User: The target is a DUF4325 domain-containing protein from Clostridium: MKIINLGKCKKSESKVLSGRDVGIKWRKNFELNKIDNLDDEIEIIVPDDLYSINISFFLGLFGDSVRALGAEGFKNKYKFKCDDFLKKNIDKYIDKALRTSDILKG

My starting antibody Fv is: VH: DVHLQESGPGLVKPSQSLSLTCYVTGYSISRGGRYTWIRQFPGNKLEWMGYIYPAGSTGYNPSLKNRISITRDTSKNQFFLKLNSVTAEDTASYYCAARVYLGNSYPDYWGQGTTLTVSS VL: QIVLTQSPAIMSASPGEKVTLTCSASSTIDSNGLYWYQQKPGSSPKLWIYSTSKLASGVPARFSGSGSGTSYSLTISSLEAEDGASYFCHQVYGEVFTFGGGTKLEIK

Predicted complex (target, then binder):
């Protein structure tokens, strides 16, 4: 089980993860392209002091994983440890990634 | 049941291009997965050629990079291999394969393979 | 490119024997990206073991896989006649996916 803590992605005192380019840079840092080819599950820790995850950041970080694995595969591989509000937003972002696949060509 | 089947010309002349189609049934490519071309030479050696994801991103074997193109058409539920400038060394059985997520499993499906001969 | 070496190329064994097939990688790989395929003559390869040690659906319990780093193995605890086949290791950790050269297991 690999663990990724999104607290690493925070700007200084910000309580929001935002920016598509920021998401893309952290995708490279975490090597998610390589991880997506492997069979293990990934635990995603969202720290308690993080208020929200912006859709652009989510699409930059995870959009390609959603399109590679599909919605079902993504949810089974990437296990988010966060409150129910953030989980509902993540479900919406997964749907958005699949509907905008041509915009986020890898 | 997910099923893959290759289709192609069987015989290609040297310097021409090889084109193969993989027909996918029982699973929509747009749902996700990794769609792969593999070949097996006489003598049974397997070579990974490349893959495509449904969104269009690809990964290729560097030994083939200047000759290979993998594409897909999600509306037809098909993906394709094009290999340019073939030689006798490209004579092999060609397989399409898919690794897809179904429930809690990540099964692997292969076509039956199609033999391609490169001959004058 | 990660080279996978399987030796020997051909192995013979009798029903009831324990058989171990090996796969050596030229550099460390993530064990979650190491697979084994079984191929019988006239058929396409079938996924047999994934993530080093997990059996694919329908694979008999006499099969097991183990390994880490650069050294991996497939073991058949008590060989049966139906196990005669070629076995290939495969890795999807590197940027270039590779197969081993295979071991053909012949039943005496």
């Amino acid at each position: 089980m690999k663990i990724i803590n999104l607290g690493k992605c925070k700007k200084s005192e910000s309580k929001v993860l935002s920016g598509r380019d920021v998401g893309i840079k952290w995708r490279k840092n975490f090597e998610l392209n390589k991880i997506d080819n492997l069979d293990d599950e990934i635990e995603i820790i969202v720290p308690d002091d993080l208020y929200s995850i912006n859709i652009s950041f989510f699409l930059g970080l995870f959009g390609d994983s959603v399109r590679a694995l599909g919605a079902e595969g993504f949810k089974n591989k990437y296990k988010f440890k966060c409150d129910d509000f953030l989980k509902k937003n993540i479900d919406k972002y997964i749907d958005k990634a699949l509907r905008t696949s041509d915009i986020l060509k890898g | 049941d997910v099923h893959l089947q290759e289709s192609g010309p069987g015989l290609v002349k040297p310097s021409q291009s090889l084109s193969l189609t993989c027909y996918v049934t029982g699973y929509s490519i747009s749902r996700g997965g990794r769609y792969t071309w593999i070949r097996q030479f006489p003598g049974n050696k397997l070579e990974w050629m490349g893959y495509i994801y449904p969104a269009g991103s690809t990964g290729y074997n560097p030994s083939l990079k200047n000759r290979i193109s993998i594409t897909r058409d999600t509306s037809k539920n098909q993906f394709f291999l094009k290999l340019n400038s073939v030689t006798a060394e490209d004579t092999a059985s060609y397989y399409c394969a898919a690794r897809v997520y179904l429930g809690n499993s990540y099964p692997d499906y292969w076509g039956q393979g199609t033999t391609l001969t490169v001959s004058s | 490119q990660i080279v996978l070496t399987q030796s020997p190329a051909i192995m013979s064994a009798s029903p009831g024997e324990k058989v171990t097939l090996t796969c050596s990688a030229s550099s460390t790989i993530d064990s979650n990206g190491l697979y084994w395929y079984q191929q019988k003559p006239g058929s396409s390869p079938k996924l047999w073991i994934y993530s080093t040690s997990k059996l694919a659906s329908g694979v008999p319990a006499r099969f097991s896989g183990s390994g880490s780093g650069t050294s991996y193995s497939l073991t058949i605890s008590s060989l049966e006649a139906e196990d005669g086949a070629s076995y290939f290791c495969h890795q999807v950790y590197g940027e270039v996916f590779t197969f081993g050269g295979g071991t053909k297991l012949e039943i005496k």

Where do they meet?

Advisor: Along the target's helices and adjoining loops. The heavy chain meets Asn37 and the stretch from Arg67 to Asn76, and H:Arg99 pairs with Asp39. The light chain covers Lys2, Lys34 and Asn37 through Asp40. H: and L: mark the antibody chains, each numbered sequentially; unprefixed residues are the target's.

Every structure and binding verdict here comes from computation, not experiment. Each variant is compared with the reference, the best design so far.

User: Do alanine in place of H:Gly32 and threonine in place of H:Pro54 give better predicted affinity?

Advisor: No, much poorer. In CDR-H1, glycine skims Ala68, Leu69 and Gly70; alanine instead grazes Leu69, Glu72 and Gly73, and H:Tyr101 loses Gly73. Threonine adds only a faint touch on Ala68. Crowding at H:32 is plausible, but the edits aren't separated.

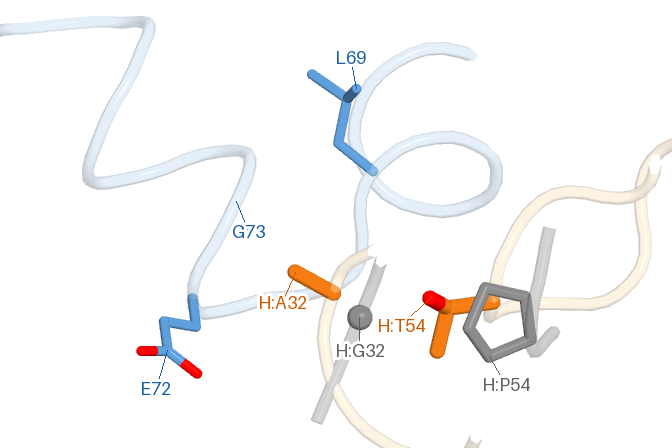
Alanine at H:32 and threonine at H:54 with Leu69, Glu72 and Gly73, old binder overlaid on the new pose (old side chains gray, new orange, target blue). Throughout, dashed lines are the polar contacts of just the one model drawn; the discussion ignores those that don't recur across predictions.

User: True or false: with tyrosine in place of H:Gly32, predicted binding falls below the reference's.

Advisor: True, far below. The ring lies against Leu69 and Gly73, and H:Tyr101 again loses Gly73. This lone edit suggests the loop needs glycine's small size or backbone freedom.

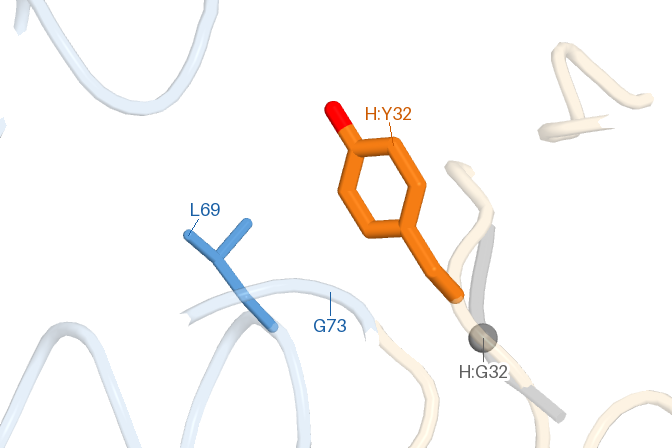
Tyrosine at H:32 with Leu69 and Gly73, old binder overlaid on the new pose.

User: Are proline in place of H:Gly103, threonine in place of H:Asn104 and glutamate in place of L:Tyr50 predicted to strengthen or weaken binding?

Advisor: Predicted to weaken it. The framework tyrosine brushes Asp39, so glutamate puts two negative charges together, a possible cause. In CDR-H3, proline keeps glycine's light touch on Asn76 and adds Glu72, while H:104 stays uninvolved. H:Tyr101 trades Asn76 for Leu69.

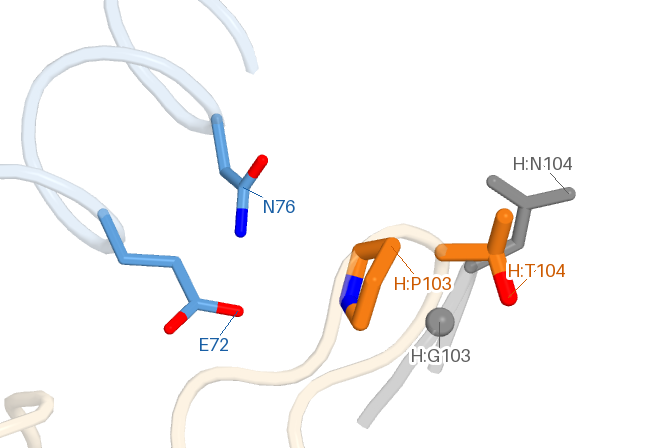
Proline at H:103 and threonine at H:104 with Glu72 and Asn76, old binder overlaid on the new pose.

User: With arginine in place of H:Ser57 and serine in place of L:Asn32, would I regret the order?

Advisor: No, predicted binding improves, and this becomes the reference. In CDR-H2, serine has no lasting contact, whereas arginine reaches Asn33 with a hydrogen bond and Asp36 with a salt bridge, despite nearby Arg27. L:Ser32 keeps the hydrogen bond to Asp40 but drops the backbone bond to Asp39. Arginine's reach may explain the gain, though it isn't tested alone.

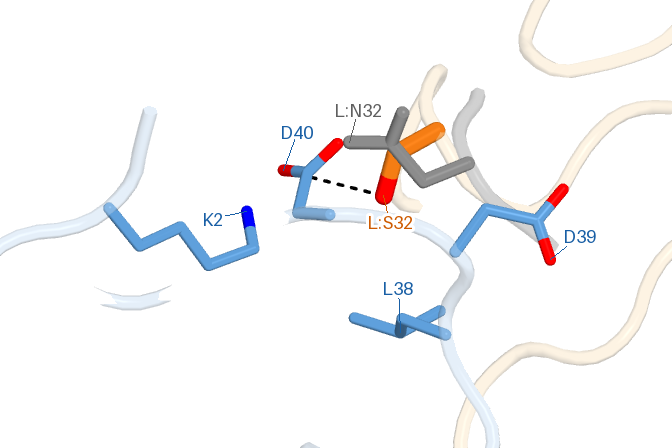
Serine at L:32 with Lys2, Leu38, Asp39 and Asp40.

User: What's the likely effect of lysine in place of H:Tyr53, histidine in place of H:Tyr101 and asparagine in place of H:Leu102?

Advisor: A large predicted loss. Lysine keeps Asn37 and Ala68 but lacks tyrosine's hydrogen bond to the Asp36 backbone. Histidine holds Gly73 without Asn76, and asparagine gives up leucine's slight contact with Glu72. The H:Arg57 salt bridge also goes, so blame is hard to place.

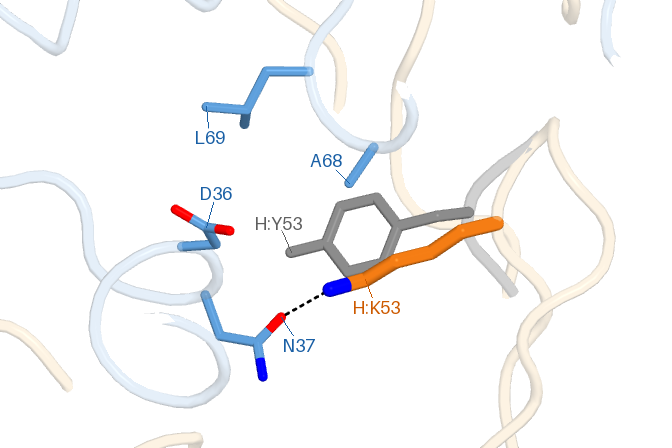
Lysine at H:53 with Asp36, Asn37, Ala68 and Leu69.

User: Do serine in place of H:Tyr51 and tyrosine in place of L:Asp30 raise predicted affinity?

Advisor: No, it is about equal, so the reference stays. Serine loses the ring's contact with Asn37. Tyrosine keeps Leu38 and sheds both the Lys2 salt bridge and the charge conflict with Asp40, which may cancel out. H:Arg57 loses its salt bridge, while H:Tyr101 gains a hydrogen bond to Asn76.

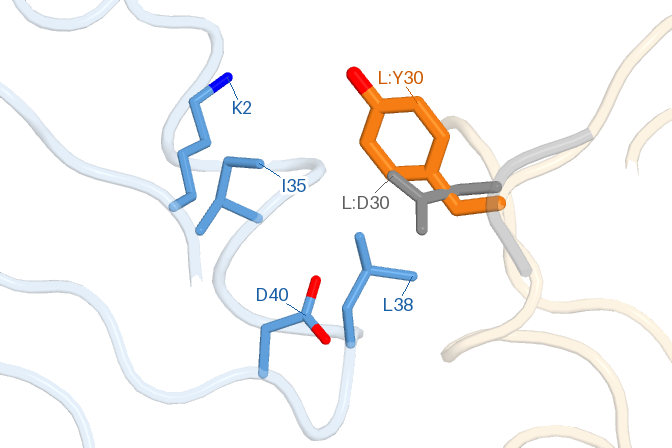
Tyrosine at L:30 with Lys2, Ile35, Leu38 and Asp40.

User: True or false: with aspartate in place of H:Arg31, the binder is predicted to bind less well.

Advisor: True, by a wide margin. Arginine forms a salt bridge with Glu72; aspartate only grazes Leu69 and Gly70, and L:Ser51 loses its hydrogen bond to Asp39. A short acid probably suits this acidic neighbor poorly.

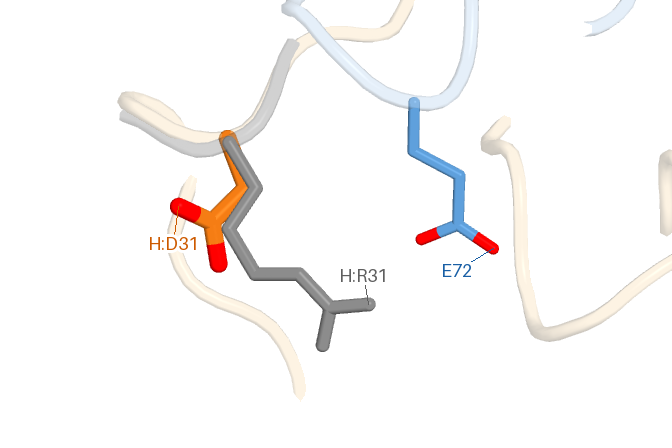
Aspartate at H:31 with Glu72.

User: Are tryptophan in place of H:Arg99 and alanine in place of L:Ser51 predicted to strengthen or weaken binding?

Advisor: Predicted to weaken it greatly. Asp39 loses both arginine's salt bridge and serine's hydrogen bond. Tryptophan rests against Leu69 instead, and H:Gly103 loses its backbone bonds to Glu72 and Asn76. Nonpolar contact seems a poor substitute for partnering that carboxylate.

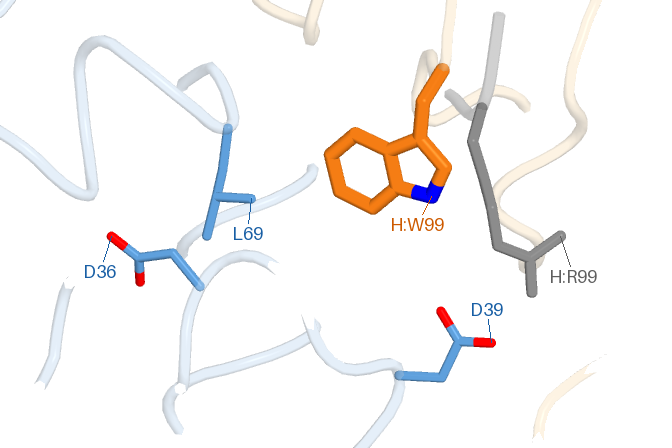
Tryptophan at H:99 with Asp36, Asp39 and Leu69.

User: Take arginine in place of H:Tyr53, glutamate in place of L:Gly94 and histidine in place of L:Phe97. Would I regret ordering that?

Advisor: Not really; predicted binding is about unchanged, and the reference stands. Unlike lysine, arginine keeps tyrosine's contacts with Asp36, Asn37 and Ala68. In CDR-L3, glutamate turns a faint touch on Lys34 into a salt bridge, but histidine meets Asn37 less closely than phenylalanine. H:Arg57 loses its bonds to Asn33 and Asp36, so gains and losses may balance.

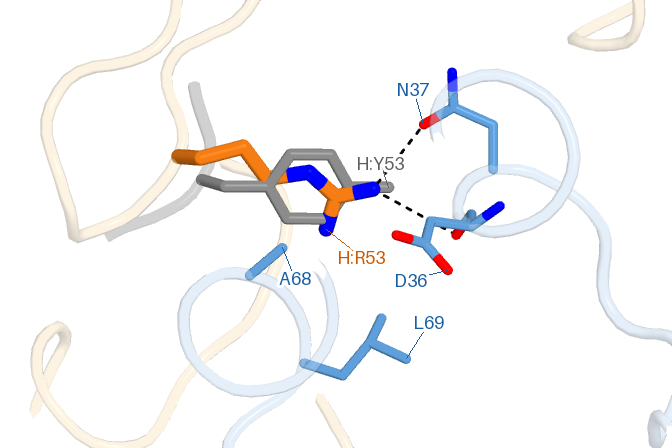
Arginine at H:53 with Asp36, Asn37, Ala68 and Leu69.

User: What's the likely effect of alanine in place of H:Pro54?

Advisor: A predicted gain, making this the reference. Proline brushes Ala68, and alanine brushes Arg67 too, which hardly explains the result. Removing the ring may let CDR-H2 settle better; the earlier threonine is no fair comparison, since H:Gly32 changes with it.

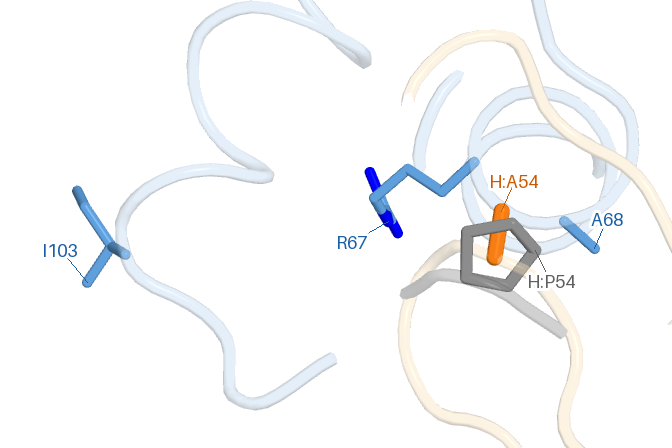
Alanine at H:54 with Arg67, Ala68 and Ile103.

User: Do aspartate in place of H:Gly32 and proline in place of H:Leu102 give better predicted affinity?

Advisor: No, far poorer, and the modelled pose is too uncertain to read contacts from. In the reference, glycine skims Ala68 through Gly70 and leucine skims Glu72. The result fits H:32 needing glycine, though proline could also distort CDR-H3.

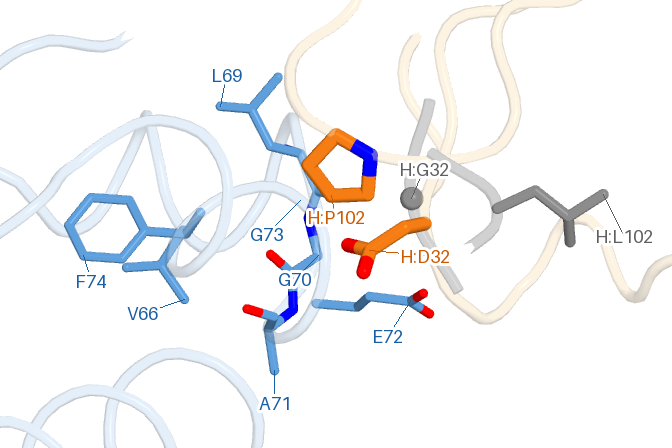
Aspartate at H:32 and proline at H:102, overlaid on the earlier design's pose, with Val66 and Leu69 through Phe74.

User: True or false: with leucine in place of H:Ala55, predicted binding drops.

Advisor: True, it drops. Leucine keeps alanine's contact with Arg67 and also reaches Ser101. The added contact doesn't explain a loss; perhaps the bulk fits awkwardly.

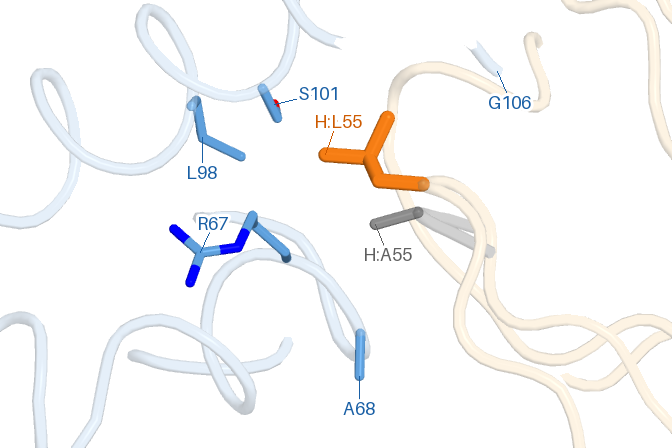
Leucine at H:55 with Arg67, Ala68, Leu98, Ser101 and Gly106.

User: Are serine in place of H:Ala55, leucine in place of H:Thr58 and alanine in place of L:Gly33 predicted to strengthen or weaken binding?

Advisor: Predicted to strengthen it, and all three enter the reference. Serine adds Ala68 to the Arg67 contact. H:58 stays out of contact, and L:33 still just brushes Leu38. Elsewhere, H:Ala54 meets Ile103, H:Thr74 meets Gly106 and H:Arg57 bonds to the Asp64 backbone, while CDR-L1 loosens on Leu38 and Asp40. The heavy chain may sit more snugly, but no single edit can be credited.

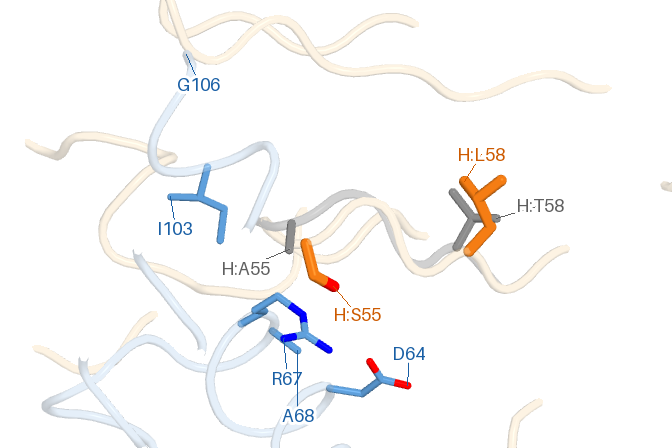
Serine at H:55 and leucine at H:58 with Asp64, Arg67, Ala68, Ile103 and Gly106.

User: With threonine in place of both H:Ser55 and L:Ser51, would I regret the order?

Advisor: Probably; predicted binding gets worse. H:55 keeps Arg67 and Ala68, and L:51 presses closer to Asp39, but H:Thr74 loses Gly106. Either added methyl might nudge the binder out of position.

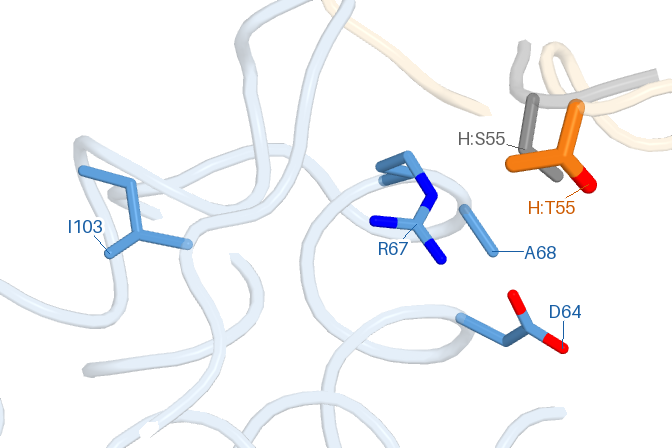
Threonine at H:55 with Asp64, Arg67, Ala68 and Ile103.

User: What's the likely effect of tryptophan in place of H:Gly33 and leucine in place of H:Arg57?

Advisor: A large predicted loss. Tryptophan lies against Asn37 and Leu69 but forfeits glycine's backbone hydrogen bond with Ala68. Leucine meets Arg67 and Ala68, abandoning arginine's bonds to Asn33, Asp36 and Asp64. H:Arg34 and H:Tyr53 also lose bonds to the target's backbone. Either edit could be disrupting this polar network.

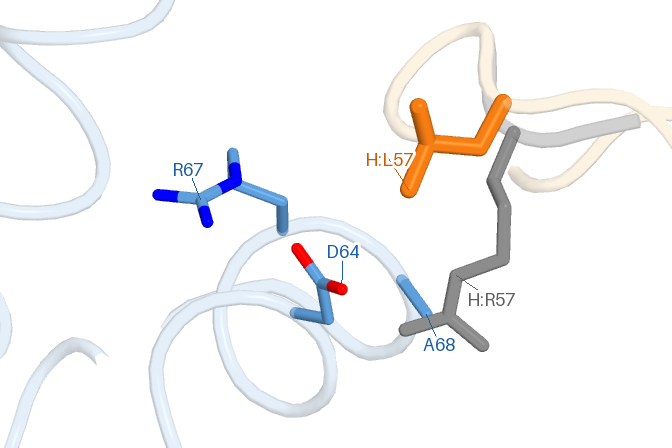
Leucine at H:57 with Asp64, Arg67 and Ala68, old binder overlaid on the new pose.

User: Does arginine in place of L:Gly94 give better predicted affinity?

Advisor: No, poorer. Glycine's backbone hydrogen bond to Asn37 disappears, arginine sits near Lys34, and the heavy chain loses Ile103 and Gly106. Charge repulsion is a plausible cause, since the variant with glutamate here holds level.

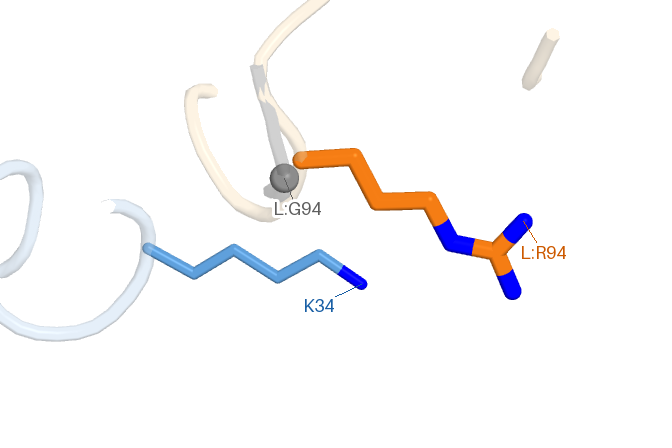
Arginine at L:94 with Lys34.

User: True or false: with tyrosine in place of L:Phe97, predicted binding falls short of the reference's.

Advisor: True, it falls short. The ring still lies against Asn37 and adds a hydrogen bond to it, yet the heavy chain again loses Ile103 and Gly106. Accommodating the hydroxyl may shift the whole Fv.

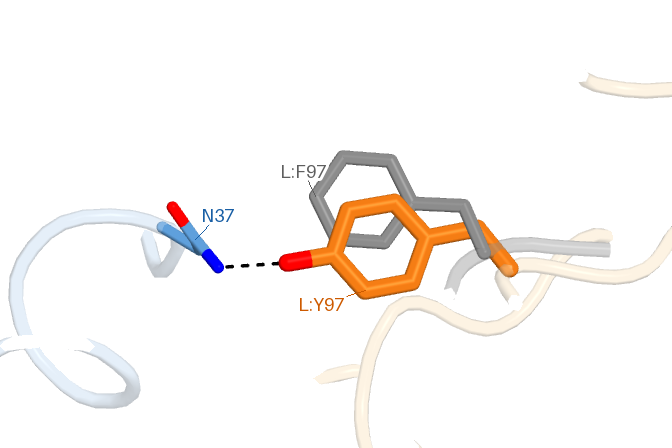
Tyrosine at L:97 with Asn37.

User: Which design comes out best overall?

Advisor: The one carrying H:Ala54, H:Ser55, H:Arg57, H:Leu58, L:Ser32 and L:Ala33. It has a confidently modelled interface and is predicted to bind far better than the start.

Its sequence is: VH: DVHLQESGPGLVKPSQSLSLTCYVTGYSISRGGRYTWIRQFPGNKLEWMGYIYASGRLGYNPSLKNRISITRDTSKNQFFLKLNSVTAEDTASYYCAARVYLGNSYPDYWGQGTTLTVSS VL: QIVLTQSPAIMSASPGEKVTLTCSASSTIDSSALYWYQQKPGSSPKLWIYSTSKLASGVPARFSGSGSGTSYSLTISSLEAEDGASYFCHQVYGEVFTFGGGTKLEIK

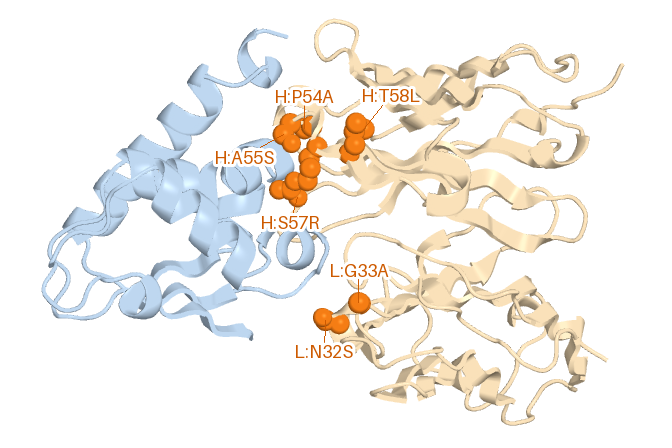
The final complex, target pale blue and binder pale orange, with side chains that differ from the start as orange spheres.

User: What does this target want from a binder?

Advisor: The predictions favor polar partners along Asn33 to Asp40. H:Arg57 reaches Asn33 and Asp36, H:Arg99 and L:Tyr35 hold Asp39, and L:Ser32 bonds to Asp40. Asn37 is ringed by H:Arg34, H:Tyr53, L:Gly94 and L:Phe97, while H:Tyr101 covers Glu72, Gly73 and Asn76. H:Arg31 is favored over aspartate, although its salt bridge is absent from the final model.

Around Arg67 to Gly70, they favor small residues: glycine at H:32 and probably H:33, alanine at H:54, and serine or alanine at H:55. The best design also reaches Ile103 and Gly106, and several variants predicted to be weaker lose one or both.

They argue against bulk at those close approaches, nonpolar replacements for the interface arginines, acids facing Glu72 or Asp39, and positive charge beside Lys34. An extra contact, even a hydrogen bond, need not improve predicted binding when others are lost along with it.